Mutations in a minibinder against a MoaD/ThiS family protein

The target is a MoaD/ThiS family protein from Caldinitratiruptor microaerophilus.

Target sequence: MVIRLHGDLARAAGEHTARLSLESPLTVREVVTVLRGLYPGLGVGLDGRAGRVVVLRNRLPCLLDDPVTDGDLLDLIPEEP

Starting binder sequence: SSASSADRTVRIRKTAGGLLGLFFQANAQRVVQLARRQLRRDIEALRRDAYRYLEREGEGEQAPALQRAMLRELLRAAERERERERER

All structures and changes in binding described here are computed predictions, not measurements.

The first design changes phenylalanine 23 to glutamate in the binder's first helix. The starting sequence, which serves as the template, has no reliable placement on the target, so the partners of Phe23 are unknown. Predicted affinity is probably lower. The variant cannot be placed either, leaving no contacts to explain the result.

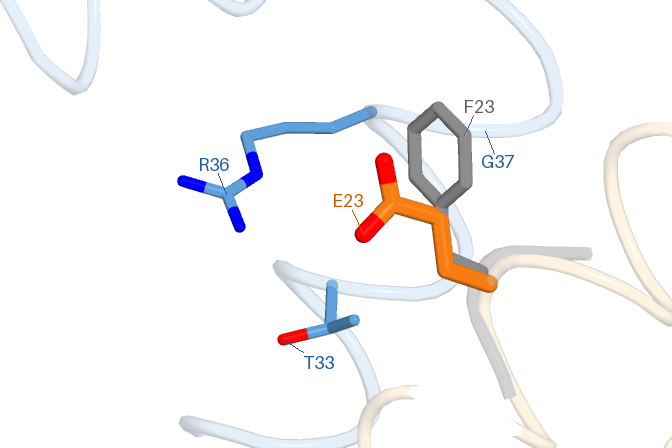
Phenylalanine 23 to glutamate, with the old side chain in gray, the new one in orange, and target Thr33, Arg36 and Gly37 in blue. Only one of the repeated predictions is pictured each time, with dashes for its possible hydrogen bonds; a bond that most other predictions lack is treated as absent in the text.

Arginine 13 to proline alters a binder loop whose contacts are likewise unknown. The mutation is predicted to impair binding. The pose stays uncertain, though proline may restrict the backbone unfavorably.

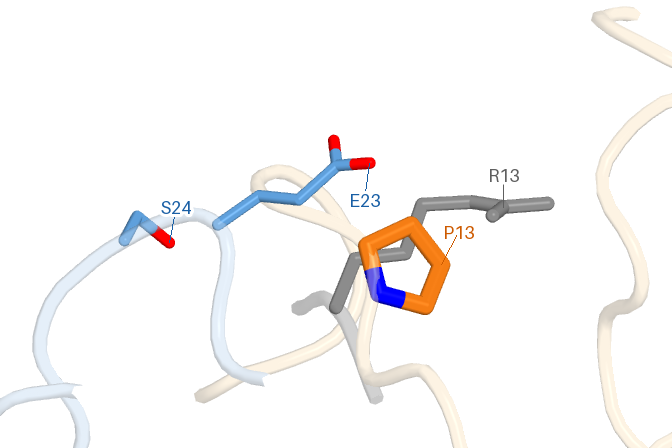
Arginine 13 to proline, with target Glu23 and Ser24.

Back in the first helix, arginine 30 to phenylalanine replaces another residue with no assignable partners. Predicted affinity is lower. Trading the charge for an aromatic ring yields no dependable pose, so the cause is unclear.

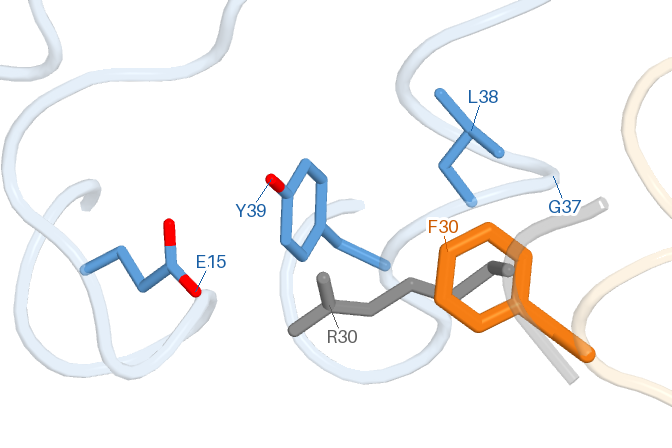
Arginine 30 to phenylalanine, with target Glu15, Gly37, Leu38 and Tyr39.

Leucine 22 to valine shortens a side chain in the same helix, again without known contacts. This is predicted to impair binding. The placement remains unresolved; valine's weaker preference for helices may contribute.

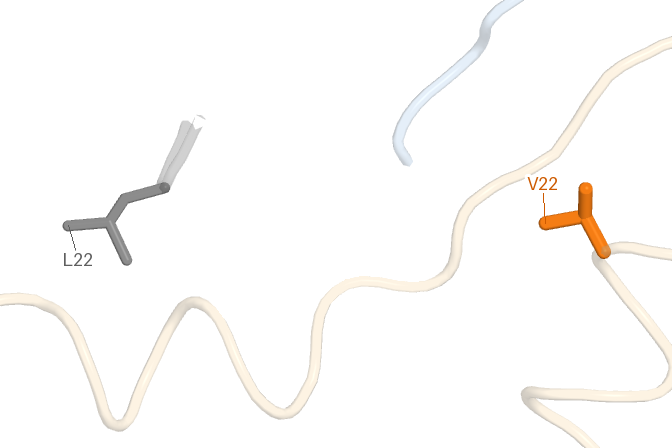
Leucine 22 to valine, with the old binder overlaid on the new pose and no target residue near enough to draw.

The next design changes asparagine 27 to phenylalanine, also in the first helix of the unplaced template. Predicted affinity is far higher, and this becomes the template. The binder now adopts a credible pose, with Phe27 against target Gly37. Glycine has no side chain, so it probably leaves an exposed patch of target helix that a broad ring can cover.

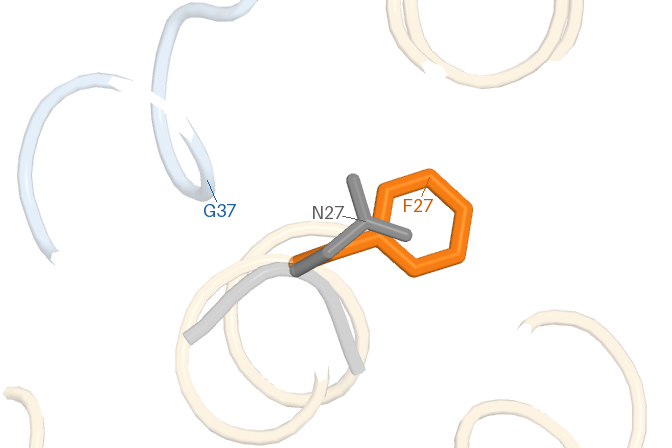
Asparagine 27 to phenylalanine, with target Gly37.

In the binder's second helix, aspartate 49 to arginine replaces a residue resting against target Pro40 and Gly41. The mutation is predicted to impair binding. Arg49 finds no lasting partner, and binder Ala50 loses its contact with Pro40, suggesting that the long side chain fits poorly beside this target loop.

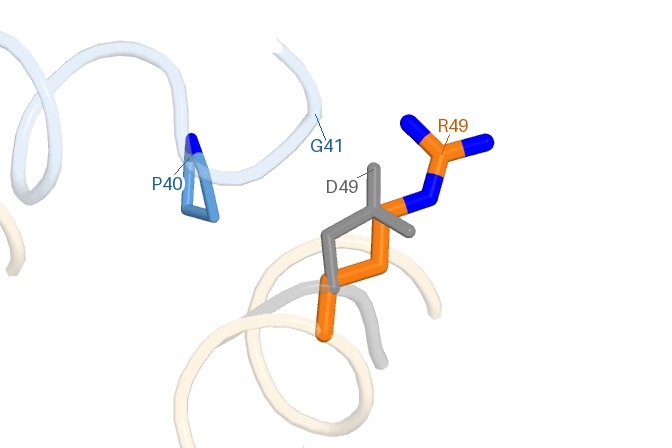
Aspartate 49 to arginine, with target Pro40 and Gly41.

Arginine 8 to lysine changes a binder loop residue that forms a salt bridge with target Glu15. Predicted affinity is about the same, and the template stays. Lys8 keeps the bridge, so either positive side chain seems adequate. A new backbone hydrogen bond between binder Lys14 and target Ser24 brings no evident benefit.

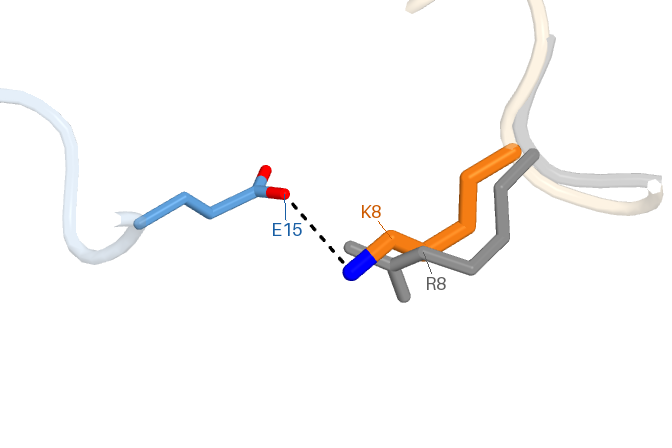
Arginine 8 to lysine, with target Glu15.

Phenylalanine 27 to threonine exchanges the ring lying on target Gly37 for a small polar group. Predicted affinity is far lower. Thr27 hydrogen bonds to the Gly37 backbone, while binder Arg30 gains a hydrogen bond to the backbone of target Leu38 and contact with Tyr39. However, binder Asp49, Ala50 and Tyr53 lose their respective contacts with target Gly41, Pro40 and Arg36. The ring may therefore help seat the second helix in a way that small polar residues cannot.

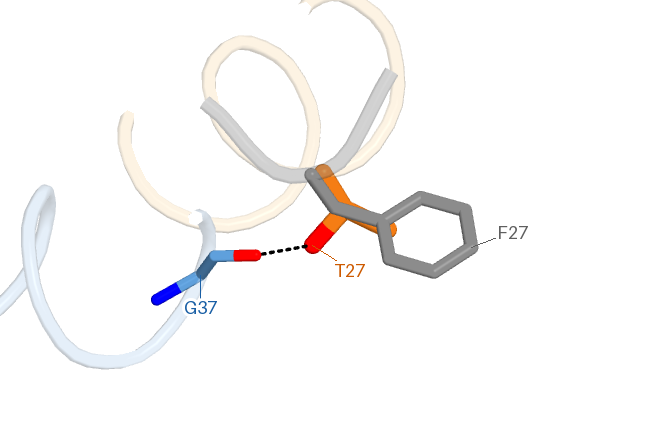
Phenylalanine 27 to threonine, with target Gly37.

Glutamine 38 to glycine falls in a binder loop, at a position with no persistent target contact. It is predicted to improve binding and is carried into the template. Gly38 has no regular partner either, so contacts do not explain the gain. Glycine may ease the turn between the first two helices.

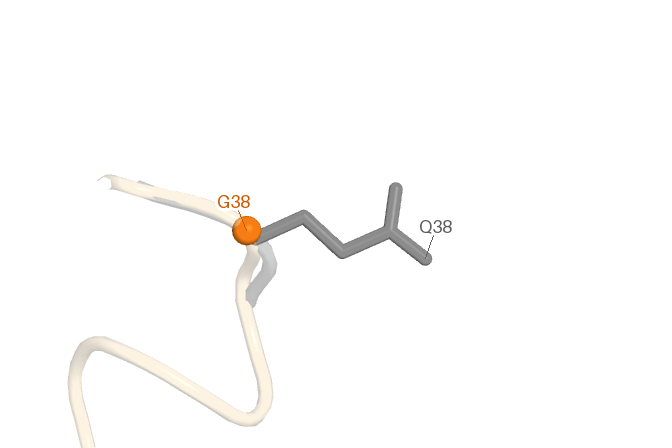
Glutamine 38 to glycine, with no target residue close enough to show.

Leucine 20 to alanine trims a first-helix residue that does not consistently touch the target. Predicted affinity is lower. Ala20 also stays out of the interface, and the decline comes despite a new hydrogen bond between binder Tyr53 and target Arg36. The leucine may support the binder's own fold.

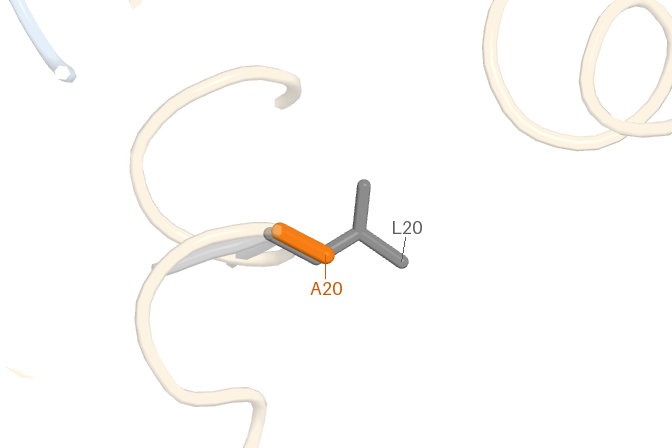
Leucine 20 to alanine, with no target residue within drawing range.

Aspartate 49 to glutamate lengthens the acid beside target Pro40 and Gly41. The mutation is predicted to impair binding. Glu49 keeps Pro40 and forms a salt bridge with target Arg36; binder Arg56 pairs with target Asp47, and binder Arg30 hydrogen bonds to the backbone of target Leu38. Yet the Gly41 contact disappears, as does that of binder Ala50 with Pro40. Arginine caused both losses too, so a close fit here seems to matter more than added charge pairs.

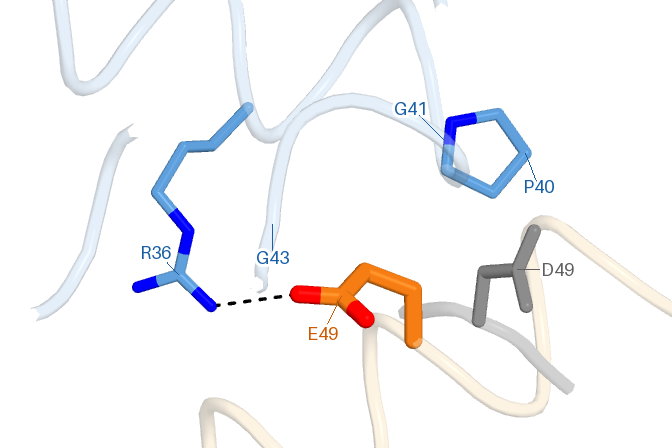
Aspartate 49 to glutamate, with target Arg36, Pro40, Gly41 and Gly43.

On the binder's strand, arginine 11 to leucine replaces a residue that only grazes target Ser21 and Glu23. Predicted affinity is essentially unchanged, and the mutation is not kept. Leu11 settles against Ser21 while binder Val10 loses contact with target Leu20, changes that may cancel out.

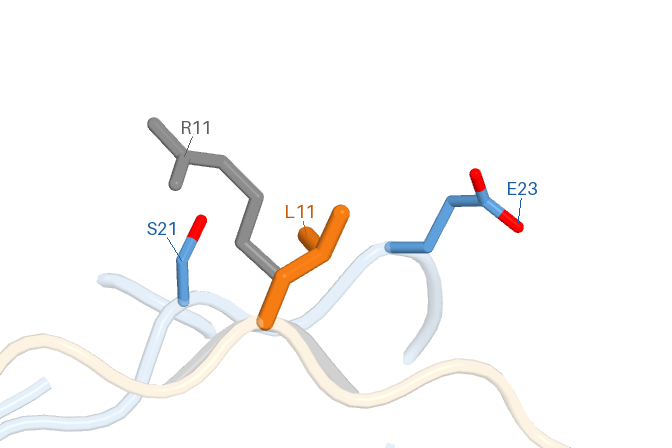
Arginine 11 to leucine, with target Ser21 and Glu23.

Leucine 22 to lysine puts a charge where the template's first helix meets target Glu30 and Val34. Predicted affinity is much lower. Lys22 touches target Leu26 and forms a salt bridge with Glu30, but gives up Val34, and binder Lys14 loses both Leu26 and Glu30. The new lysine appears to displace an existing partner while sacrificing hydrophobic contact.

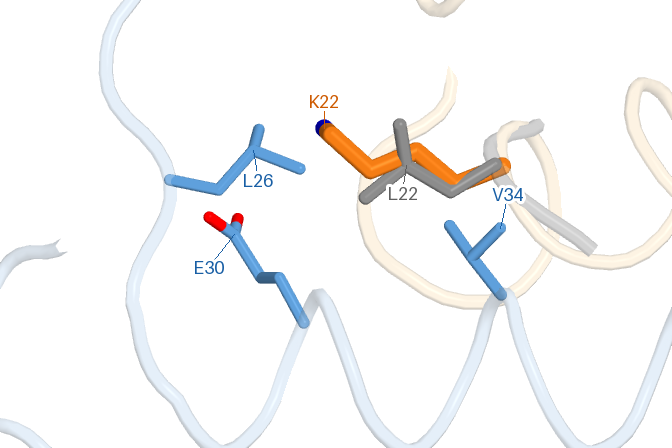
Leucine 22 to lysine, with target Leu26, Glu30 and Val34.

Arginine 30 to isoleucine changes a binder residue that pairs with target Glu15 and lies against Leu38. This is predicted to impair binding. Ile30 retains only the Leu38 contact. The missing salt bridge is the likely cost, which would also fit the earlier result with phenylalanine.

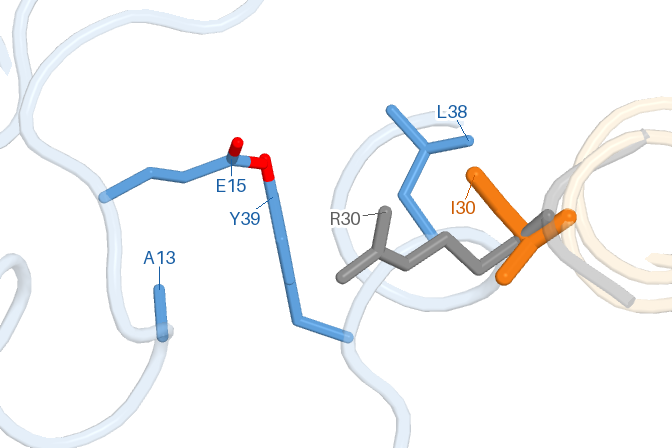
Arginine 30 to isoleucine, with target Ala13, Glu15, Leu38 and Tyr39.

In the second helix, leucine 46 to alanine shrinks a side chain touching target Pro40. Predicted affinity hardly changes, so the template is retained. Ala46 just brushes Pro40, but binder Phe27 now reaches that proline and binder Arg30 meets target Tyr39. These contacts may compensate, although binder Arg56 also approaches the like charge of target Arg36.

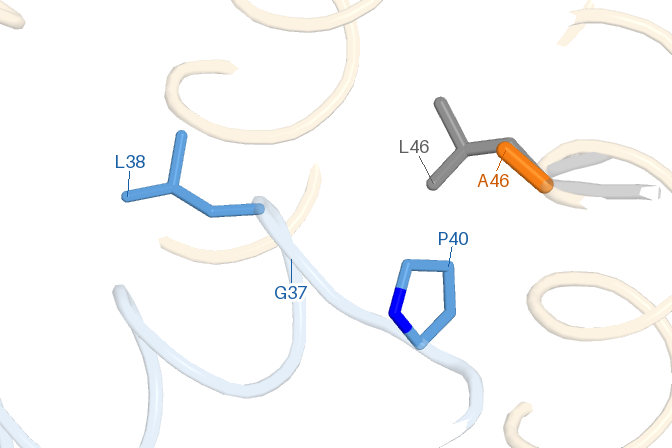
Leucine 46 to alanine, with target Gly37, Leu38 and Pro40.

Arginine 13 to leucine replaces the binder loop residue lying against target Glu23. The mutation is predicted to impair binding severely, and the binder can no longer be placed reliably. With proline also unfavorable, a long, positive side chain seems to suit this spot beside an acidic residue, although no salt bridge is modelled there.

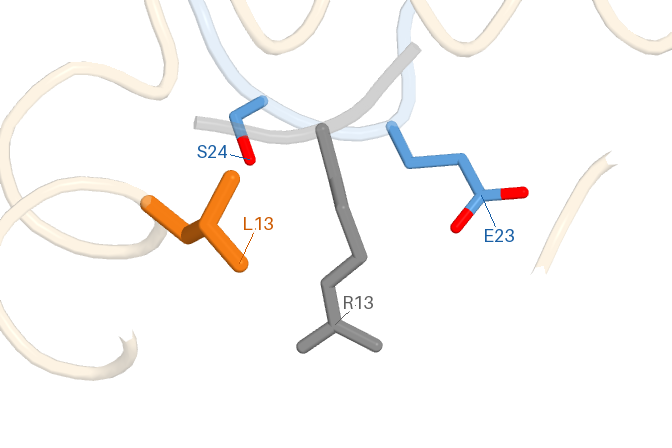
Arginine 13 to leucine, overlaid on the earlier design's pose, with target Glu23 and Ser24.

Glutamate 61 to histidine alters a position in the binder's third helix with no sustained target contact. Predicted affinity is higher, making this design the template. His61 does not engage the target in any consistent way either, so the contacts leave the improvement unexplained.

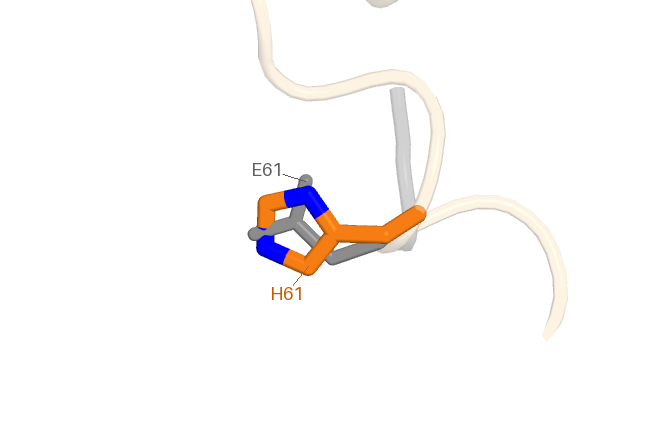
Glutamate 61 to histidine, with no target residue near enough to appear.

Isoleucine 12 to serine changes a binder strand residue whose backbone hydrogen bonds to that of target Ser21 and Glu23, and which nestles against Leu26 and Val34. Predicted affinity is far lower, and no trustworthy pose remains. Serine could in principle make the same backbone bonds, so the hydrophobic side chain probably holds the strand in place.

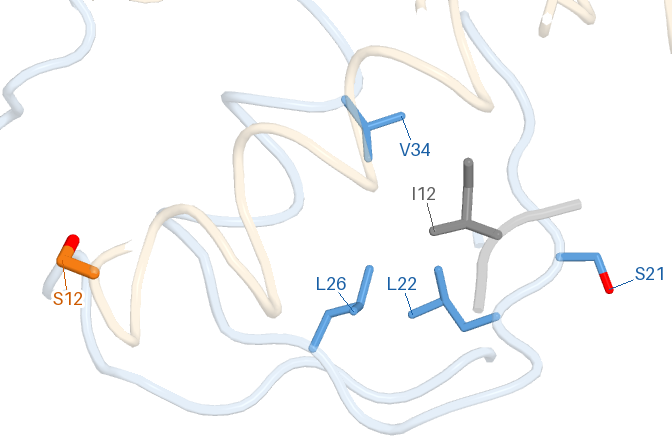
Isoleucine 12 to serine, overlaid on the earlier design's pose, with target Ser21, Leu22, Leu26 and Val34.

The best design overall carries asparagine 27 to phenylalanine, glutamine 38 to glycine and glutamate 61 to histidine. Its predicted affinity is far higher than that of the start, and its interface is modelled with confidence.

Final binder sequence: SSASSADRTVRIRKTAGGLLGLFFQAFAQRVVQLARRGLRRDIEALRRDAYRYLEREGEGHQAPALQRAMLRELLRAAERERERERER

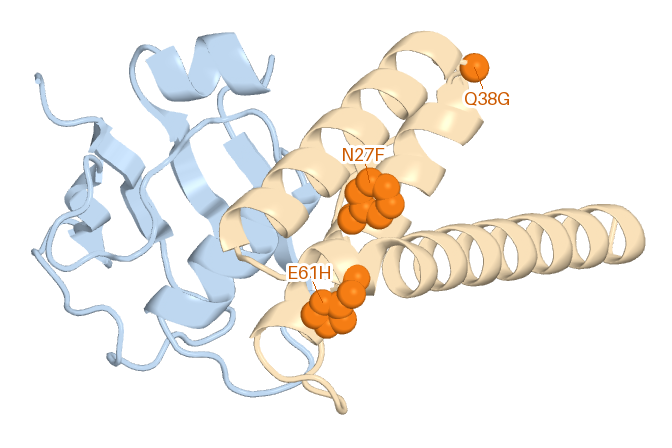
The final complex, with the target in pale blue, the binder in pale orange and side chains that differ from the start as orange spheres.

The predictions favor a binder that pairs a strand with the target's strand and covers the neighboring helix. Binder Val10 and Ile12 supply backbone hydrogen bonds along target Arg19, Ser21 and Glu23, with a hydrophobic side chain preferred at position 12. Just beyond them, binder Arg13 lies against target Glu23, and binder Lys14 pairs with target Glu30.

On the binder's helices, the favored residues are leucine at 22 beside target Glu30, an aromatic ring at 27 over target Gly37, arginine at 30 for target Glu15, and a short aspartate at 49 against target Pro40 and Gly41. Binder Leu19, Phe23, Ala26, Ala50 and Tyr53 add further packing. Outside the interface, the predictions prefer Leu20, Gly38 and His61 in the binder, while its positions 8, 11 and 46 tolerate the substitutions tried.

The predictions argue against small polar residues at binder positions 12 and 27, replacing the arginines at 13 and 30 with nonpolar residues, valine or a competing lysine at 22, and longer side chains at 49. In these models, extra hydrogen bonds and salt bridges do not reliably make up for lost close packing.